Designing a minibinder against an archaeal NUDIX domain-containing protein

The target is a NUDIX domain-containing protein from Archaea, and the binder is a minibinder of 68 residues.

Target sequence: MVVETLRKKLGNFTPQNGIYGRDAAVCVLFNSSLELLLMKRTENPRDPWSGQISFPGGHFEPDDVYLHNTAMRELKEETGIQNAEIIGALNVHHPRNSPEMYVYPFICYRENFDGVRPQSGEVEYFLTPKIYELKVEKREIKIKKISFLEDCFLYKGEVIWGMTFRIINEILGLFQDH

Starting binder sequence: MRERRRSRELYRRNEPRIQRLLDEFEAEQDHRGKSFSEVLEALRAFLARNGIDPRLFYLAAEPLFGRV

All structures, contacts and outcomes described here are computed; whether a mutation helps or hurts binding was predicted by a model and has not been checked by experiment.

The first mutant carries Phe36Tyr. Phe36 sits in the binder's second helix, where its ring lies against Arg96, Asn97 and Phe148 of the target. The mutation is predicted to be damaging, so the starting design remains the incumbent. Tyr36 still rests on Arg96 and Phe148 but no longer on Asn97, and the binder's Leu40 also loses its contact with Asn97. A likely reason is that tyrosine keeps the aromatic ring but adds a polar hydroxyl to a largely apolar contact.

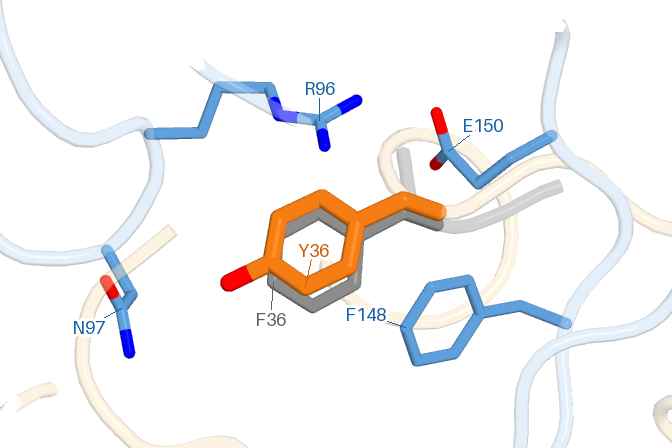
Phe36Tyr near the target's Arg96, Asn97, Phe148 and Glu150, with the old side chain in gray, the new one in orange and the target's residues in blue. Only one of the repeated predictions is pictured each time, with dashes for its possible hydrogen bonds; only those that persist from model to model count as bonds in the text.

Phe25Leu changes the first helix of the binder. Phe25 lies against the target's Ile146, a hydrophobic residue on a strand. By the model, the mutant is less likely to bind than the incumbent, which stays unchanged. Leu25 makes no lasting contact with the target, although the binder's Leu64 and Phe65 pick up new contacts with Lys144 and Phe148. The smaller leucine probably offers too little surface to replace the ring against Ile146.

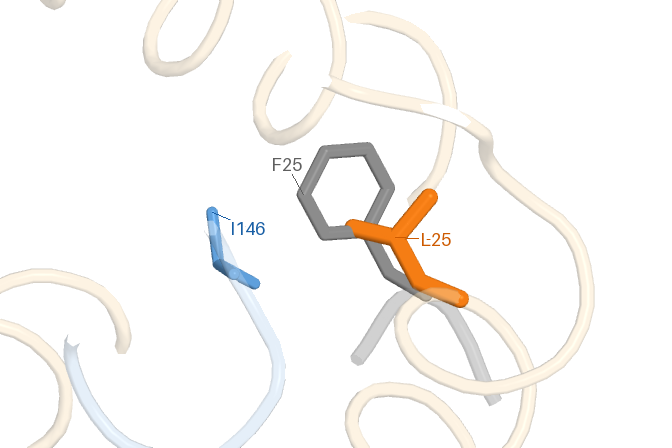
Phe25Leu beside the target's Ile146.

The next mutant combines Glu26Asp + His31Arg. Glu26, in the first helix, touches the target's Lys144 and Ile146, while His31, in the loop that follows, touches Ile146. Predicted affinity decreases, and the incumbent is kept. Asp26 hydrogen-bonds through its side chain to the backbone of Lys145 and also lies against Lys145 and Ile146, so that position remains engaged. Arg31 only grazes Ile146 and Ser147. One possible reason is that arginine adds positive charge near the target's two lysines, but the mutations were not separated, so neither can be blamed alone.

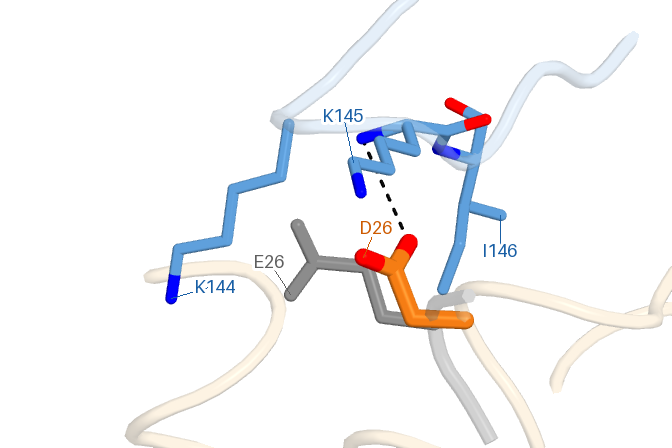
Glu26Asp near the target's Lys144, Lys145 and Ile146.

Leu40Pro falls within the second helix, where Leu40 lies against the target's Asn97. The model predicts a large loss, and the incumbent stands. Pro40 does not hold any contact with the target, and the binder's Glu26, His31 and Tyr58 each lose a contact as well. A new salt bridge between the binder's Asp23 and the target's Lys145 does not make up for this. Proline is poorly suited to the interior of a helix, so the damage probably reaches beyond the one lost side chain.

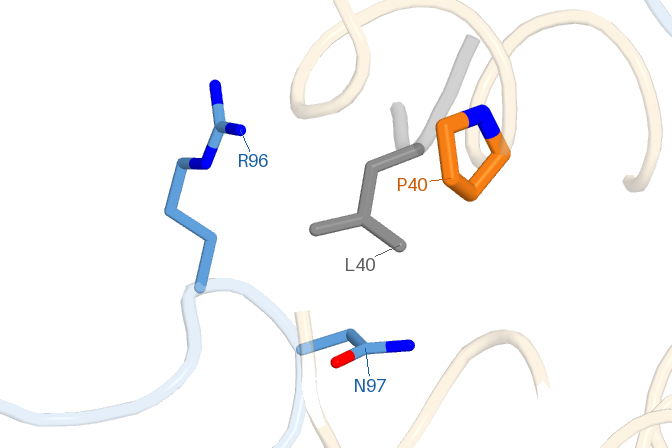
Leu40Pro near the target's Arg96 and Asn97.

Position 40 changes again in Leu40Val + Leu64Trp. Leu40 touches the target's Asn97; Leu64, in the third helix, touches Ile146. This pair is predicted to be damaging, and neither mutation is carried forward. Val40 loses its hold on the target, whereas Trp64 lies against both Lys145 and Ile146. Valine's shorter side chain may explain the gap at position 40, but the pair does not show which mutation matters more. The larger contact made by tryptophan is evidently not enough to rescue the mutant in the prediction.

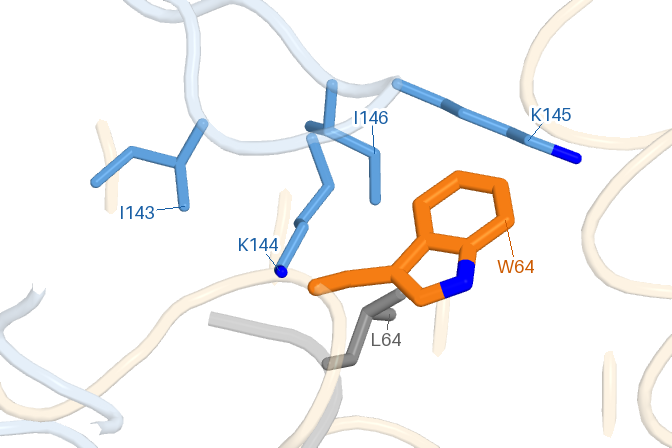
Leu64Trp near the target's Ile143, Lys144, Lys145 and Ile146.

Phe36Leu returns to the helix position that faces the target's Arg96, Asn97 and Phe148. This time the mutation is predicted to be tolerated: the mutant and the incumbent come out about level, and the incumbent is retained. Leu36 keeps Arg96 and Phe148, gives up Asn97, and gains a hydrogen bond from its backbone to Glu150. Leucine is smaller than phenylalanine but still hydrophobic, which suggests that this site can manage without an aromatic ring.

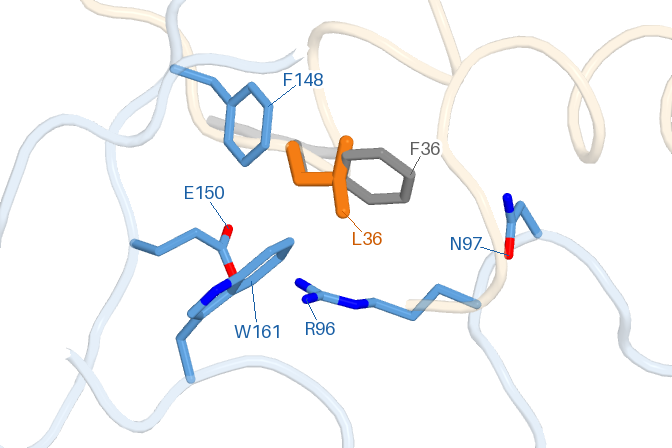
Phe36Leu near the target's Arg96, Asn97, Phe148, Glu150 and Trp161.

His31Phe places a hydrophobic ring in the binder's first loop, where His31 touches the target's Ile146. The mutant is more likely to bind, by the model, and becomes the new incumbent, with Phe31 carried forward. Phe31 itself makes only light contact with Ile146, Ser147 and Phe148. Its neighbors change too: Arg32 pairs backbone to backbone with Ser147, and Gly33 hydrogen-bonds through its backbone to Glu140. Two binder hydrogen bonds, from Ala61 and Glu62, are lost. Phenylalanine's greater hydrophobicity probably suits the nearby Ile146 and Phe148 better than histidine does.

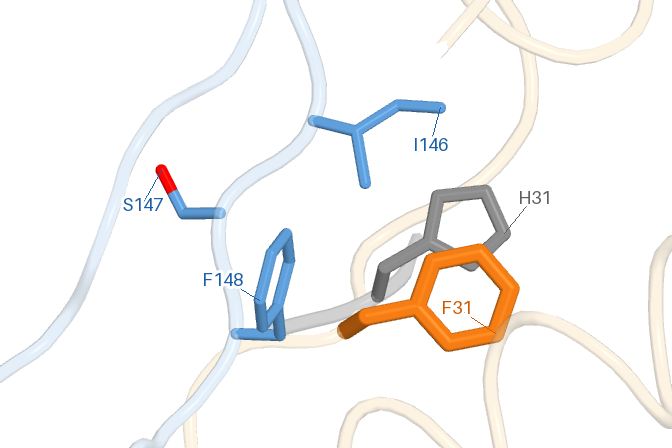
His31Phe near the target's Ile146, Ser147 and Phe148.

Phe36Ala now tests the second-helix position in the design with Phe31. As before, Phe36 covers the target's Arg96, Asn97 and Phe148. Predicted affinity decreases sharply, and the incumbent keeps Phe36. Ala36 still touches Phe148, and its backbone hydrogen-bonds to Glu150, but the contacts with Arg96 and Asn97 are gone. Alanine is probably too small to fill the space. Together with the leucine and tyrosine results, this points to a need for hydrophobic bulk.

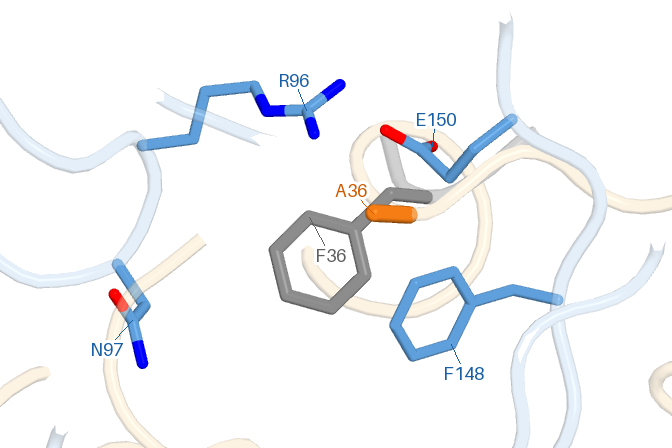
Phe36Ala near the target's Arg96, Asn97, Phe148 and Glu150.

Four mutations come together in Gln29Ala + Tyr58Ser + Pro63Ala + Val68His. Gln29, in the first loop, has no lasting contact. Tyr58, in the third helix, lies against the target's Asn97 and Pro99, while Pro63 hydrogen-bonds through its backbone to Lys144. Val68, at the end of the chain, touches Trp161 and makes backbone hydrogen bonds to Asn97, Met163 and Arg166. The combination brings a predicted gain, and all four mutations enter the incumbent. Ala29 now rests on Ile146, and Ser58 hydrogen-bonds to the backbone of Asn97 and to Glu100. Ala63 keeps the bond to Lys144. His68 retains Val68's contacts and adds Gln52 and Ile143, including a hydrogen bond to Gln52. The new polar contacts may contribute, but no single mutation can take the credit.

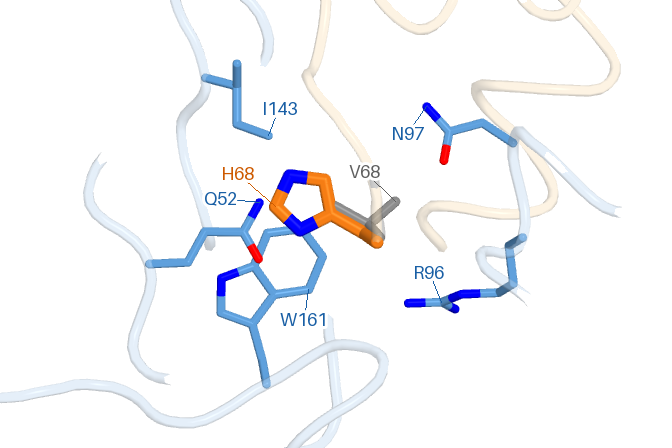
Val68His near the target's Gln52, Arg96, Asn97, Ile143 and Trp161.

Ala61Ser + Phe65Leu alters two more third-helix residues. Ala61 lies close to the target's Asn97 with little real contact; Phe65 rests on Ile143 and Ile146. The pair is predicted to be advantageous, and the incumbent now includes Ser61 and Leu65. Ser61 hydrogen-bonds to Asn97, which alanine's side chain cannot do. Leu65 keeps Ile143 but lets go of Ile146, which the binder's Leu64 touches instead. The added hydrogen bond is a plausible source of the gain, though the two mutations were not tested apart.

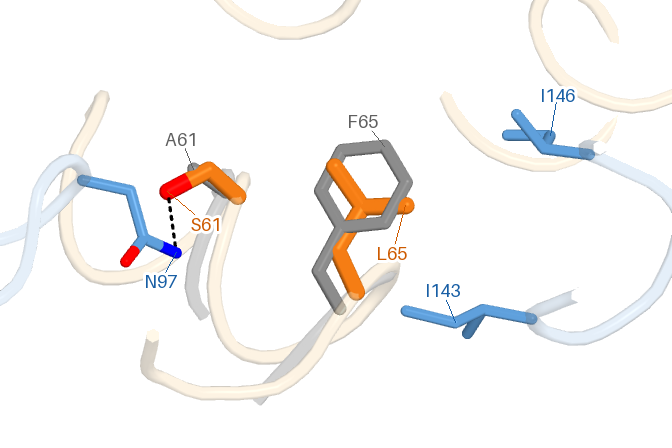
Phe65Leu and Ala61Ser near the target's Asn97, Ile143 and Ile146.

A broader mutant carries Phe31Tyr + Gly33His + Lys34Phe + Leu65Asn. In the incumbent, Phe31 lightly touches the target's Ile146, Ser147 and Phe148, and Gly33 lies near Leu149. Lys34 pairs backbone to backbone with Leu149, and Leu65 rests on Ile143. The mutant is far less likely to bind, by the model, and none of its mutations is kept. Tyr31 gains firmer contact with Ile146 and Phe34 preserves the backbone pairing, but His33 holds nothing and Asn65 has only a slight touch on Ile143. Polar asparagine is a poor match for isoleucine, which may be part of the loss; the separate shares remain unknown.

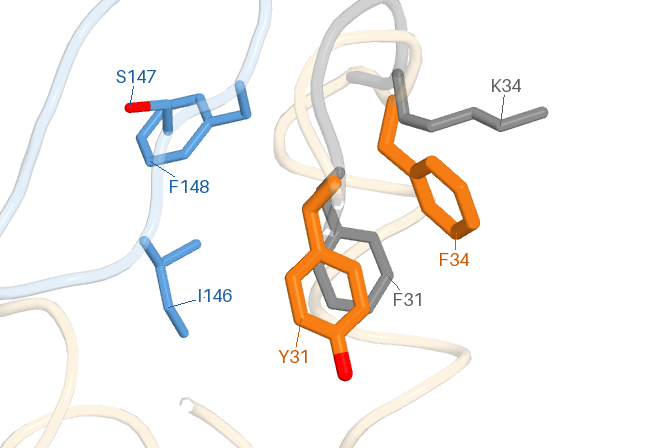
Phe31Tyr and Lys34Phe near the target's Ile146, Ser147 and Phe148.

Leu64Glu puts a negative charge in the third helix, where Leu64 lies against the target's Ile146 and hydrogen-bonds through its backbone to Lys144. The prediction is a large loss, and Leu64 stays. The modelled binder settles in a different position on the target. There Glu64 meets Arg41 and Ser50, and its side chain hydrogen-bonds to the backbone of Gly51 and Gln52. These polar contacts do not compensate. The likely reason is that a charged side chain is a poor substitute for leucine beside Ile146.

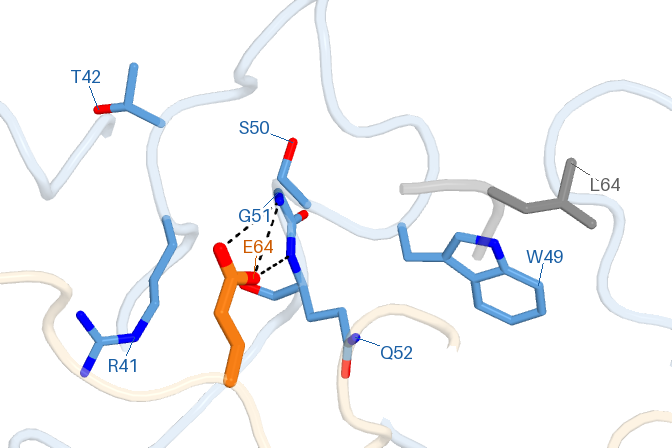
Leu64Glu near the target's Arg41, Thr42, Trp49, Ser50, Gly51 and Gln52, with the old binder laid onto the new pose.

Arg67Met concerns the loop near the end of the binder. Arg67 lies along the target's Pro48, Trp49, Pro95 and Met101, and its backbone hydrogen-bonds to Pro48 and Gln52. The change is predicted to be nearly neutral, and the incumbent retains arginine. Met67 reproduces all of these contacts. Elsewhere, the binder's Arg4 forms a salt bridge with Glu100, while Glu62 comes close to that same, like-charged residue. Methionine is also long, and it is hydrophobic, so length may matter more here than positive charge.

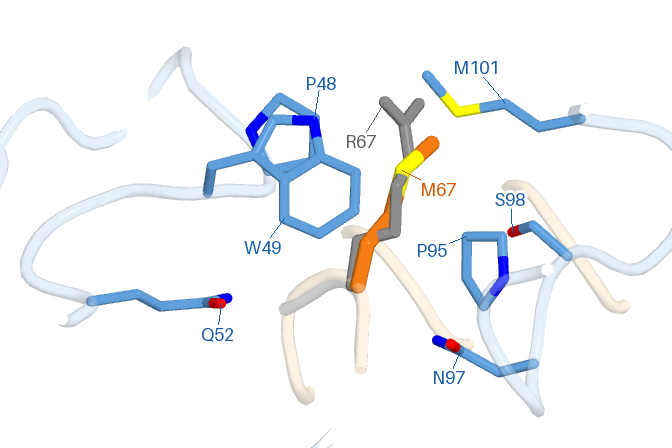
Arg67Met near the target's Pro48, Trp49, Gln52, Pro95, Asn97, Ser98 and Met101.

Ala29Ile + Leu65Phe changes two positions that touch the target's hydrophobic strand residues: Ala29 rests on Ile146, and Leu65 on Ile143. The pair is predicted to be damaging, and the incumbent is unchanged. Ile29 loses its contact, while Phe65 spans both Ile143 and Ile146. The binder's Val39 releases Ile146, and the backbone hydrogen bond from Leu64 to Lys144 disappears. Larger side chains do not improve the prediction here, but the contacts do not settle which mutation is responsible.

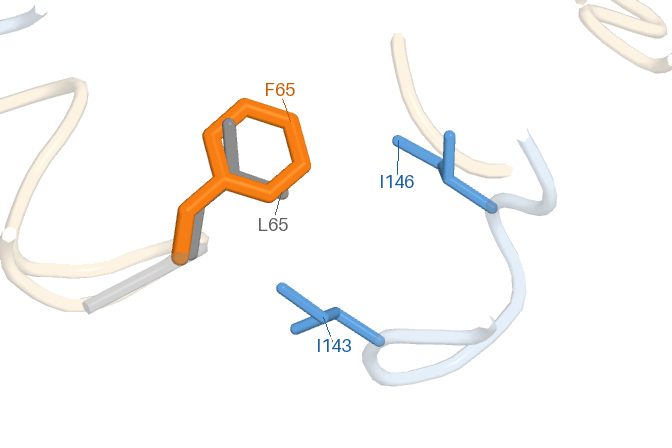
Leu65Phe near the target's Ile143 and Ile146.

Phe31Leu + Phe36Leu + Glu62Arg + Arg67Ala spreads changes across the interface. Phe31 makes light contact with the target's Ile146, Ser147 and Phe148. Phe36 now covers Arg96, Phe148, Glu150 and Trp161. Glu62 hydrogen-bonds to Ser98, and Arg67 lies along Pro48, Trp49, Pro95 and Met101. Predicted affinity decreases, and the incumbent survives intact. Leu31 loses Phe148, Leu36 loses Trp161, and Ala67 loses Met101, though its backbone bonds remain. Arg62 keeps Ser98 and gains a salt bridge with Glu100. The lost side-chain bulk may outweigh that new charge pairing, but the combination cannot show which mutation does the harm.

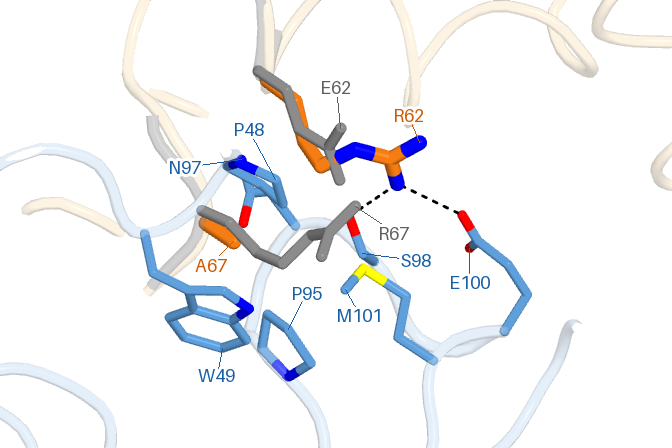
Arg67Ala and Glu62Arg near the target's Pro48, Trp49, Pro95, Asn97, Ser98, Glu100 and Met101.

The overall best is therefore the mutant that added Ala61Ser + Phe65Leu to the earlier gains. It differs from the starting design by His31Phe, Gln29Ala, Tyr58Ser, Pro63Ala, Val68His, Ala61Ser and Phe65Leu, and its predicted improvement over that design is large.

Final binder sequence: MRERRRSRELYRRNEPRIQRLLDEFEAEADFRGKSFSEVLEALRAFLARNGIDPRLFSLASEALLGRH

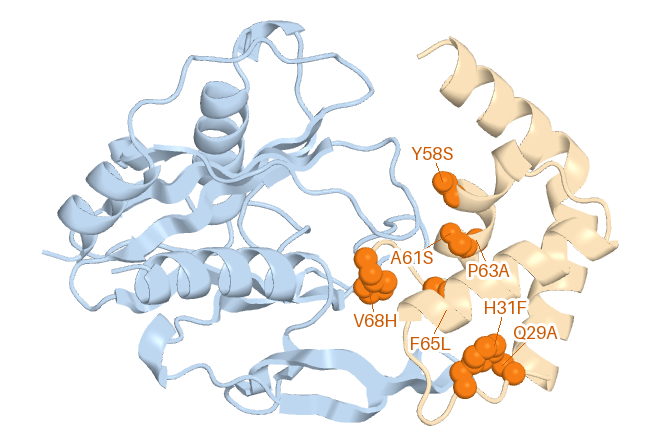
The whole final complex, with the target in pale blue, the binder in pale orange, and the side chains that differ from the start shown as orange spheres.

What the predictions favor is a hydrophobic core with polar contacts around it. Against the target's Ile146 and its neighbors, they favor phenylalanine at binder position 25 and leucine at 64. Phenylalanine at 31 is favored over histidine. Position 36 needs hydrophobic bulk to cover Arg96 and Phe148: leucine matched phenylalanine in the starting design, tyrosine did worse, and alanine did much worse. Leucine at 40 suits the contact with Asn97, and proline there is strongly disfavored. At 65, leucine belongs to a favorable pair, while asparagine and phenylalanine appear only in unfavorable combinations.

Around this core, serine at 58 and 61 can hydrogen-bond near Asn97, and histidine at 68 reaches Gln52, Ile143 and Trp161. These features arrived in groups, so their separate values are unproven. At 67, a long side chain seems to be enough, since methionine performs about as well as arginine; alanine was seen only in a losing combination. The backbone bonds from this last loop to Pro48, Gln52, Asn97, Met163 and Arg166 are worth preserving.

The clearest things to avoid are a negative charge at 64, a small side chain at 36 and a proline at 40. A new salt bridge or a larger contact is not sufficient by itself: several mutants gained one and were still predicted to bind less well.